Scientist: The target is nitrilotriacetate monooxygenase component B, at a site formed by loops and their neighboring helices and strands.

Target sequence: MSMSMIAEDTLMCDSPWGHTEFESKTLRNLLGCYPTGVAVVTTRTADGRDVGVTINSFASLSLDPPLVLWSLVNHSPNLAVFRDCQHFTINILGKDHQELAMRFANPRIENKFEDVAIHITPEGIPALHGAIATLVCENHKQDHIGDHLLMVGHVRRIGSETGKPLVFHSGAFTALHEAR

Starting minibinder, 93 residues: GEYVDLNGALEFEILPDGKIEIWVQPGGNIPVQFEEKVETPEEAKEILYEIVKQFPEEVQKKFAKVAKKYLKKGELDDFTEKVLKELVEELEN

Co-folded model of the target and the binder:
Amino acid sequence: MSMSMIAEDTLMCDSPWGHTEFESKTLRNLLGCYPTGVAVVTTRTADGRDVGVTINSFASLSLDPPLVLWSLVNHSPNLAVFRDCQHFTINILGKDHQELAMRFANPRIENKFEDVAIHITPEGIPALHGAIATLVCENHKQDHIGDHLLMVGHVRRIGSETGKPLVFHSGAFTALHEAR
Amino acid sequence: GEYVDLNGALEFEILPDGKIEIWVQPGGNIPVQFEEKVETPEEAKEILYEIVKQFPEEVQKKFAKVAKKYLKKGELDDFTEKVLKELVEELEN
């Protein structure tokens, strides 16, 4: 790697203070430099329909009380379900779950839960078998911010299995590895 | 083909080899990419409509509004123009 290439370009743009005007796609690409895990958030509607959505917006928030956050874009087909549900499960995915991640992200898949191994939590909602971490949450607080609904979950149940995480970085799924 | 971006949620391009490339982001900034063969604008519109109708009605109205801006601008090739015209017609009926 040539460190001199980076140092020679003191201005990464046409301004010493960066860009104040930018397109949403440019911002999204820049945000992709920050690697994330991948999770599927699942719940069950009052009429018994299972719903799930793949996200990369999960983050920790508090240990006492035990709170987590995630966000769902306002145009999501699942917005009303997750806005109104009492509980949801955050299913953190392992490195071998790329197809599962794409399944819950793909709007053209009609029967998303068909042949997907689940169990039903005491709260009456699905959790995905094989998730490397499972957080069953009460729907604690929400806030409409920009083009997303910010969701705060109060963690009530946790579970884990052995596994390495699925990673999302720069628009692509990848995994962790050790440098030599 | 012209690259069309419907409010950051659904992006597509009609390719010269008779395919449509689609990117959709229904929930978490993780895009789903797929492509299909399309021989007619009707085929492309049907695929896009199946996706678009999964979104809430207020979002579908935004998609139609953005599509109309593309049509008013008048910079689309004939195939893409017809796809968007048919999509708008479907969304508004």

How do they meet?

Colleague: The binder's loop from Gln25 to Pro31 lies across the site, while its strands and helices reach target His75, Pro107 and Arg108. All structures and binding changes here are predictions, not measurements.

Scientist: The starting binder is our reference until a candidate improves on it. What about Pro26 to Tyr with Gly28 to Asn?

Colleague: Pro26 touches target Ala105 and hydrogen-bonds through its backbone to Ser76; Gly28 grazes target Thr54 through Asn56. The pair is predicted to bind worse, with no reliable placement. Larger side chains may crowd the loop, but either mutation could be responsible.

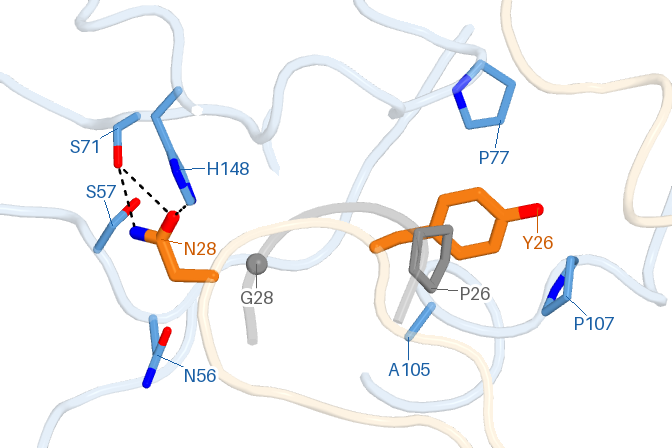
Pro26 to Tyr and Gly28 to Asn, old side chains gray and new orange, with target residues including Asn56 and Ala105 blue. Only one of the repeated predictions is pictured each time, with dashes for its possible hydrogen bonds; the text follows the consensus of the predictions, so the two can differ.

Scientist: And Asn29 to Leu with Ile51 to Glu?

Colleague: Asn29 brushes target Asn56, His148 and Phe168, while Ile51 rests against target Pro107 and Arg108. The calculation disfavors this candidate and leaves its position uncertain. Putting a charge at a hydrophobic contact may contribute.

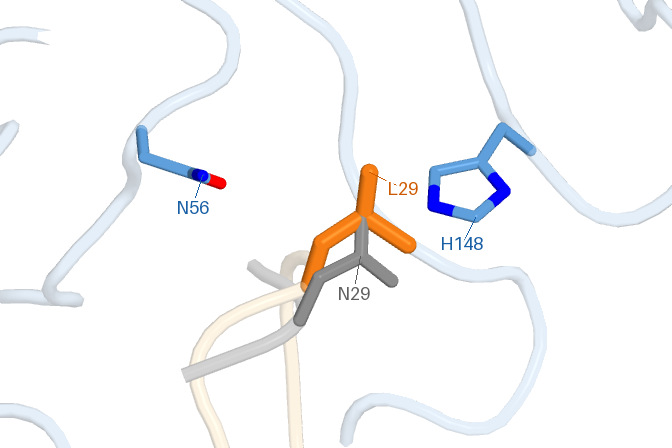
Asn29 to Leu, with target Asn56 and His148.

Scientist: What does Gln54 to His do?

Colleague: Gln54, on the first helix, touches target Pro107. Predicted binding is about unchanged. Histidine meets target Glu110 instead, perhaps an even trade.

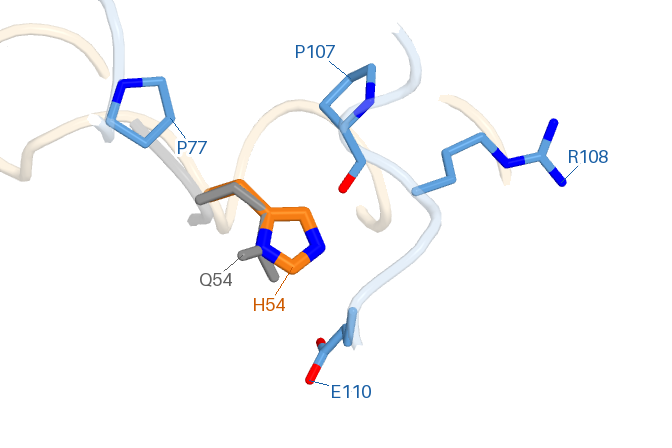
Gln54 to His, with target Pro107 and Glu110.

Scientist: How about Gln25 to Glu, in the loop?

Colleague: Gln25 lies against target Arg28 and hydrogen-bonds through its backbone to target His75. The calculation has no clear preference. The Arg28 contact goes, but the backbone bond survives and may matter more.

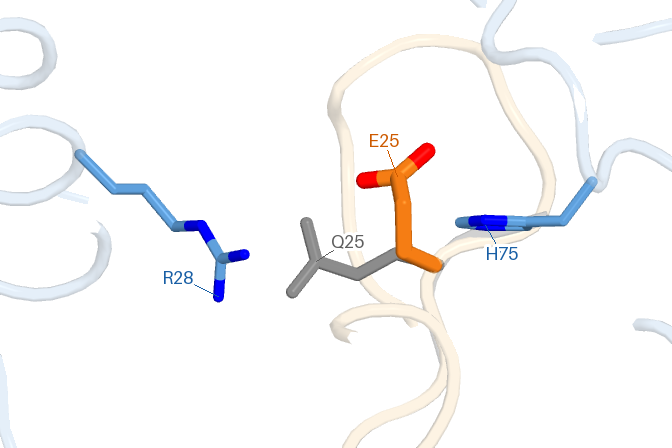
Gln25 to Glu, with target Arg28 and His75.

Scientist: Suppose we shorten Gln54 to Asn, where it meets target Pro107?

Colleague: It is predicted to bind about equally well. Asparagine touches target Pro77 and hydrogen-bonds to Pro107's backbone, apparently an adequate replacement.

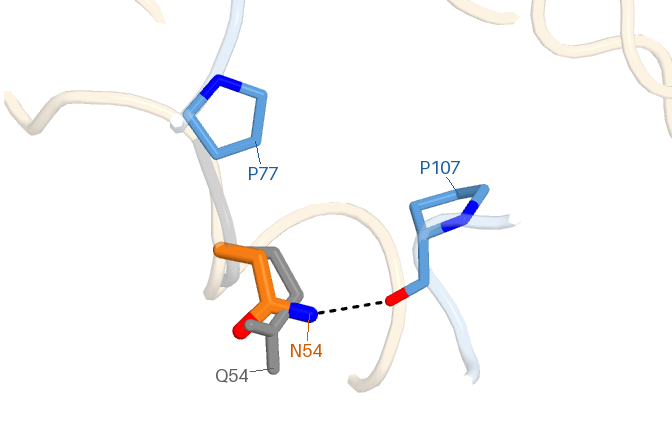
Gln54 to Asn, with target Pro77 and Pro107.

Scientist: What about Ala9 to Lys?

Colleague: Ala9, on the second strand, sits against target His75. Lysine is disfavored by the calculation, and no dependable arrangement emerges. A long, charged side chain may not fit where a methyl group does.

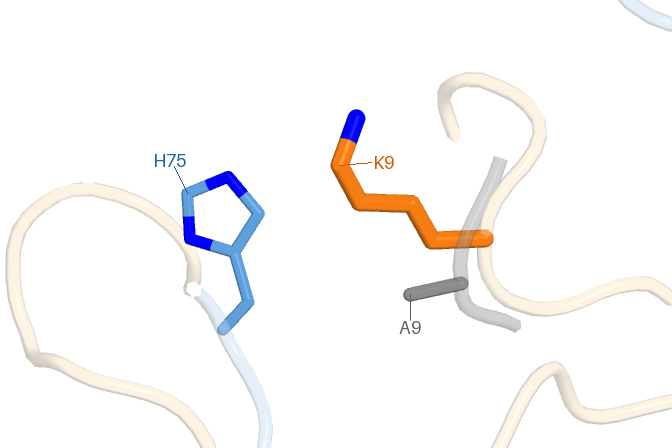
Ala9 to Lys, beside target His75.

Scientist: And Ile51 to Gln, at the helix's contact with target Pro107 and Arg108?

Colleague: That is predicted to bind worse, without a settled pose. Proline's ring and arginine's carbon stem probably suit a hydrophobic partner better than an amide.

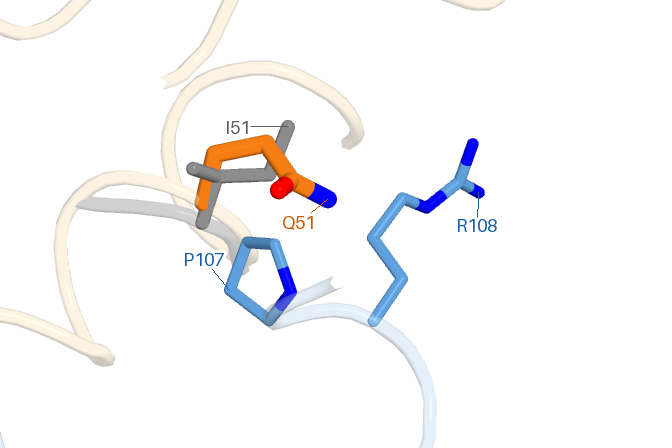
Ile51 to Gln, overlaid on the earlier pose, with target Pro107 and Arg108.

Scientist: What if Ala9 to Arg accompanies Gln54 to Ser?

Colleague: The originals touch target His75 and Pro107, respectively. The calculation disfavors the pair and cannot place it reliably. Arginine may share lysine's difficulty, though serine's effect isn't separated.

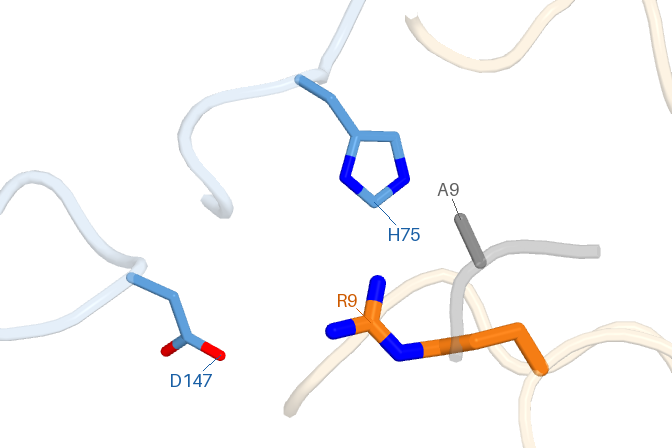
Ala9 to Arg, with target His75 and Asp147.

Scientist: How do Val24 to Glu and Gln54 to Glu fare together?

Colleague: Val24, on the third strand, shares target Pro107 with Gln54. This candidate is predicted to bind worse, its contacts unresolved. Two carboxylates may be poor company for that nonpolar ring.

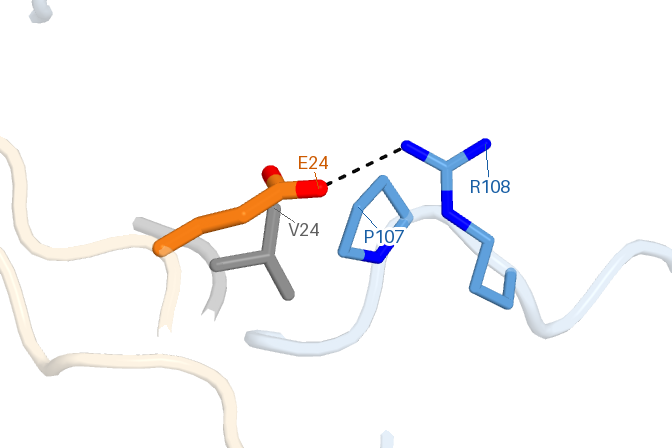
Val24 to Glu, with target Pro107 and Arg108.

Scientist: And Phe55 to Leu?

Colleague: Phe55 leans on target His75 from the loop after the first helix. Leucine is disfavored by the calculation, with no trustworthy pose. Histidine may need a broad aromatic partner here.

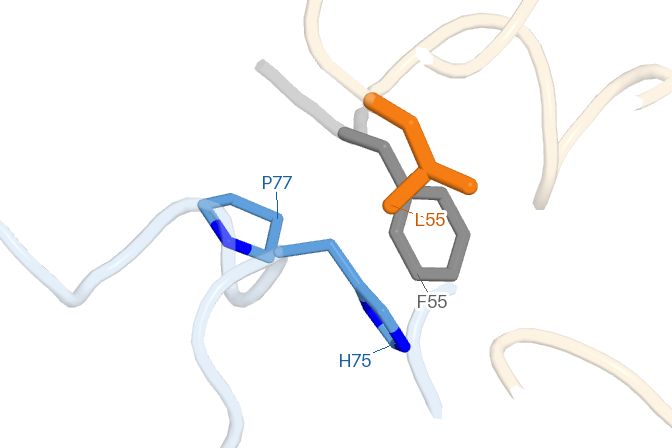
Phe55 to Leu, with target His75 and Pro77.

Scientist: What about Pro26 to Glu, where proline meets target Ser76 and Ala105?

Colleague: It is predicted to bind far better and becomes the reference. Glutamate fits against target Val53 and Ser76, hydrogen-bonds to Ser76 and Asn78, and pairs backbones with Val73. It probably helps by supplying both a carboxylate and the backbone NH that proline lacks. Elsewhere, binder Tyr3 and Asp5 reach target Lys25, Asp5 forming a salt bridge, while binder Ile30 and Val32 shed some contacts.

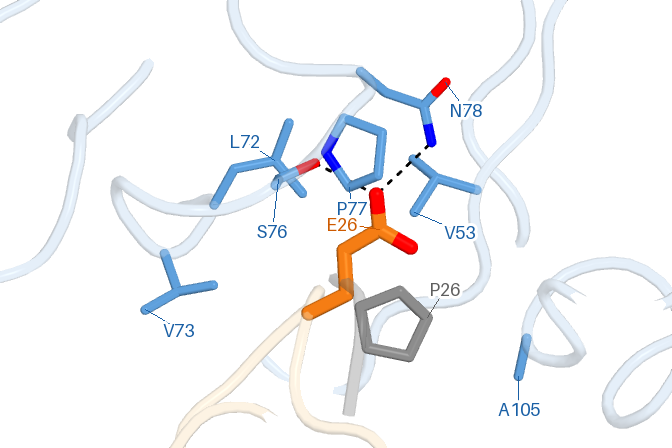
Pro26 to Glu, with target Val53, Val73, Ser76 and Asn78.

Scientist: From there, what do Asn29 to Ser and Phe34 to Tyr do?

Colleague: Asn29 only skims the target; Phe34, on the fourth strand, covers target Met102, Ala105 and Asn106. The calculation strongly disfavors them. Serine stays peripheral, tyrosine meets target Arg108 instead, and binder Asp5 loses its salt bridge. The added hydroxyl may unsettle the ring's packing, but neither mutation is isolated.

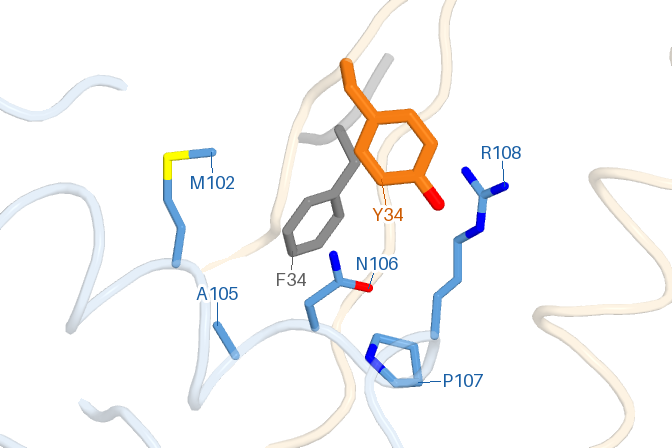
Phe34 to Tyr, with target Met102, Ala105, Asn106 and Arg108.

Scientist: And Glu26 to Asp with Ile51 to Gly?

Colleague: Glu26 bonds to target Val73, Ser76 and Asn78; Ile51 contacts target Pro107 and Arg108. This candidate is predicted to bind far worse. The binder shifts, with aspartate moving toward target Ala105 and forming a salt bridge with Lys112, while glycine hardly reaches isoleucine's partners. Shorter reach and lost packing could both contribute.

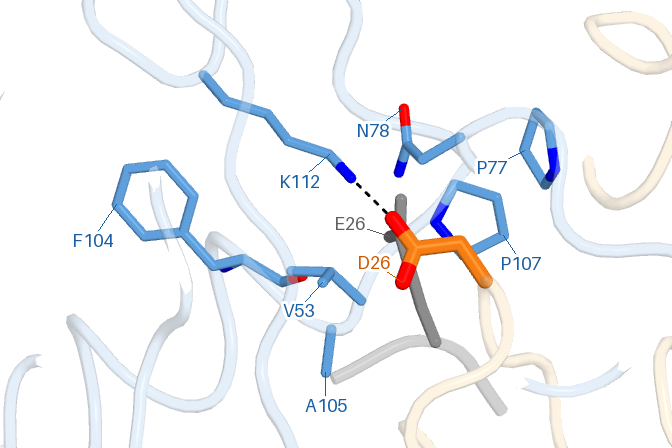
Glu26 to Asp, with the old binder overlaid on the new pose, near target Asn78, Ala105 and Lys112.

Scientist: What about Gly8 to Glu?

Colleague: This loop glycine has no lasting target contact. The calculation is essentially indifferent, so glycine stays. Glutamate only grazes target Ser24, probably too peripheral to matter.

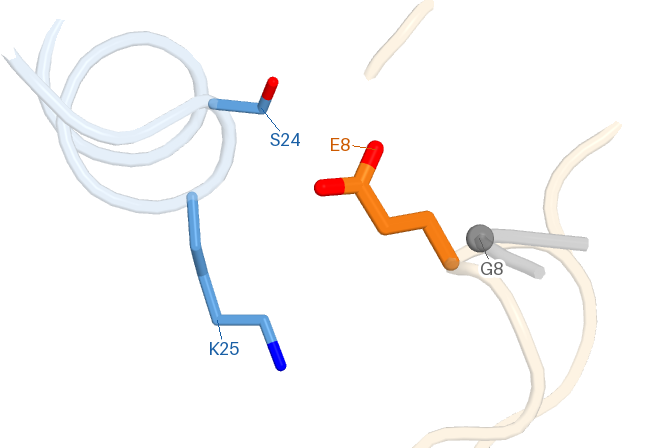
Gly8 to Glu, with target Ser24 and Lys25.

Scientist: And Gly27 to Ser?

Colleague: Gly27 pairs its backbone with those of target Asn56 and Ser57. Serine is strongly disfavored by the calculation. It bonds to target Thr54's backbone instead, and binder Tyr3 and Asp5 lose target Lys25. The original loop shape likely needs glycine's small size or flexibility.

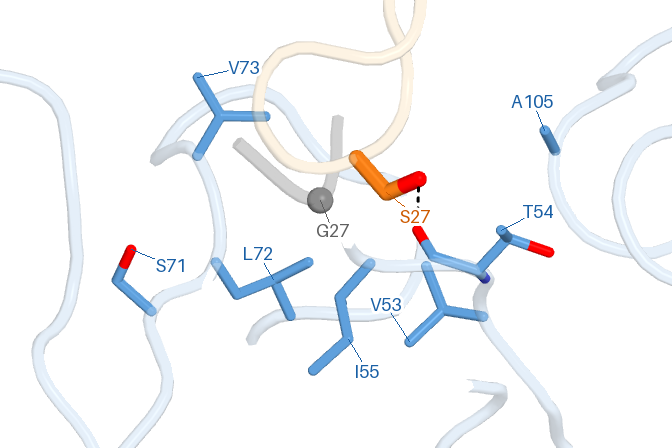
Gly27 to Ser, with target Thr54, Ile55 and Ser71.

Scientist: Suppose we change Glu26 to Trp, at its contacts with target Val53, Val73, Ser76 and Asn78?

Colleague: That is predicted to bind far worse. Tryptophan lies against target Pro77, Pro107 and Lys112, and neighboring binder Gly27 loses its backbone pairing. The bulky ring apparently cannot occupy glutamate's polar niche.

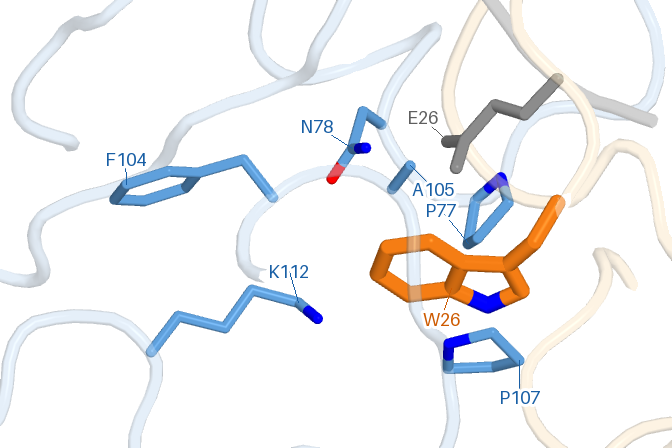
Glu26 to Trp, with the old binder overlaid on the new pose, near target Pro77, Pro107 and Lys112.

Scientist: What about Val24 to Met with Val32 to Ile?

Colleague: Val24 touches target Pro107; Val32, on the fourth strand, touches target Met102, Ala105 and Phe173. The calculation favors the pair, which becomes the reference. Methionine keeps Pro107, isoleucine exchanges Ala105 for Phe168, and binder Gln25 gains hydrogen bonding to target Asn56, though some other contacts go. Larger hydrophobic side chains may fill the interface better, but neither earns the credit alone.

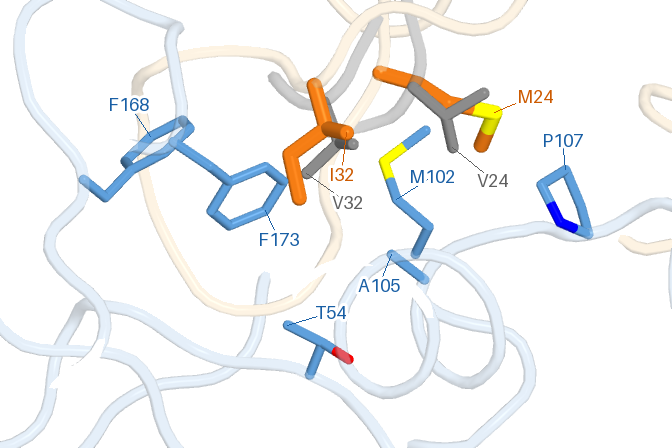
Val24 to Met and Val32 to Ile, with target Met102, Pro107, Phe168 and Phe173.

Scientist: Which design comes out best overall?

Colleague: The one carrying Pro26 to Glu, Val24 to Met and Val32 to Ile. It is predicted to bind far better than the start, with a confidently modelled interface.

Final sequence: GEYVDLNGALEFEILPDGKIEIWMQEGGNIPIQFEEKVETPEEAKEILYEIVKQFPEEVQKKFAKVAKKYLKKGELDDFTEKVLKELVEELEN

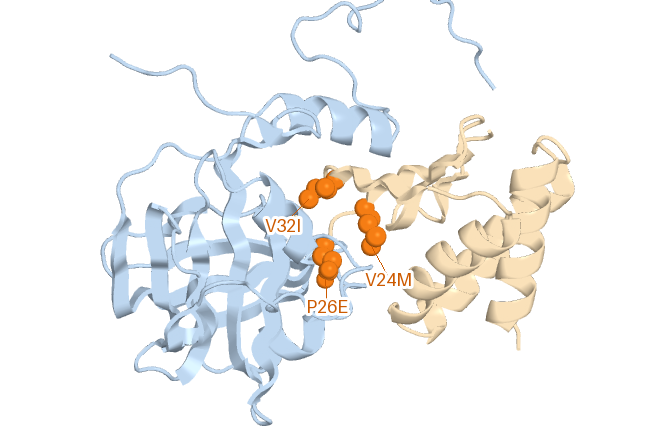
The final complex, target pale blue and binder pale orange, with side chains that differ from the start as orange spheres.

Scientist: So what does this target want from a binder?

Colleague: The predictions favor a loop with Glu26 reaching target Ser76 and Asn78, and Gly27 pairing with the target backbone at Asn56 and Ser57. Around it they favor hydrophobic packing: Met24 and Ile51 on target Pro107, Ile30 and Ile32 on target Phe168, and Phe34 on target Met102. Target His75 appears to suit a small Ala9 and an aromatic Phe55. Binder acids form modelled salt bridges with target Lys25, Arg28 and Arg108, though no mutation tests them directly.

Binder positions 8, 25 and 54 tolerate some polar substitutions. The predictions argue against a long positive side chain at 9, a bulky ring at 26, even a small side chain at 27, a polar residue at 51, or losing the ring at 55.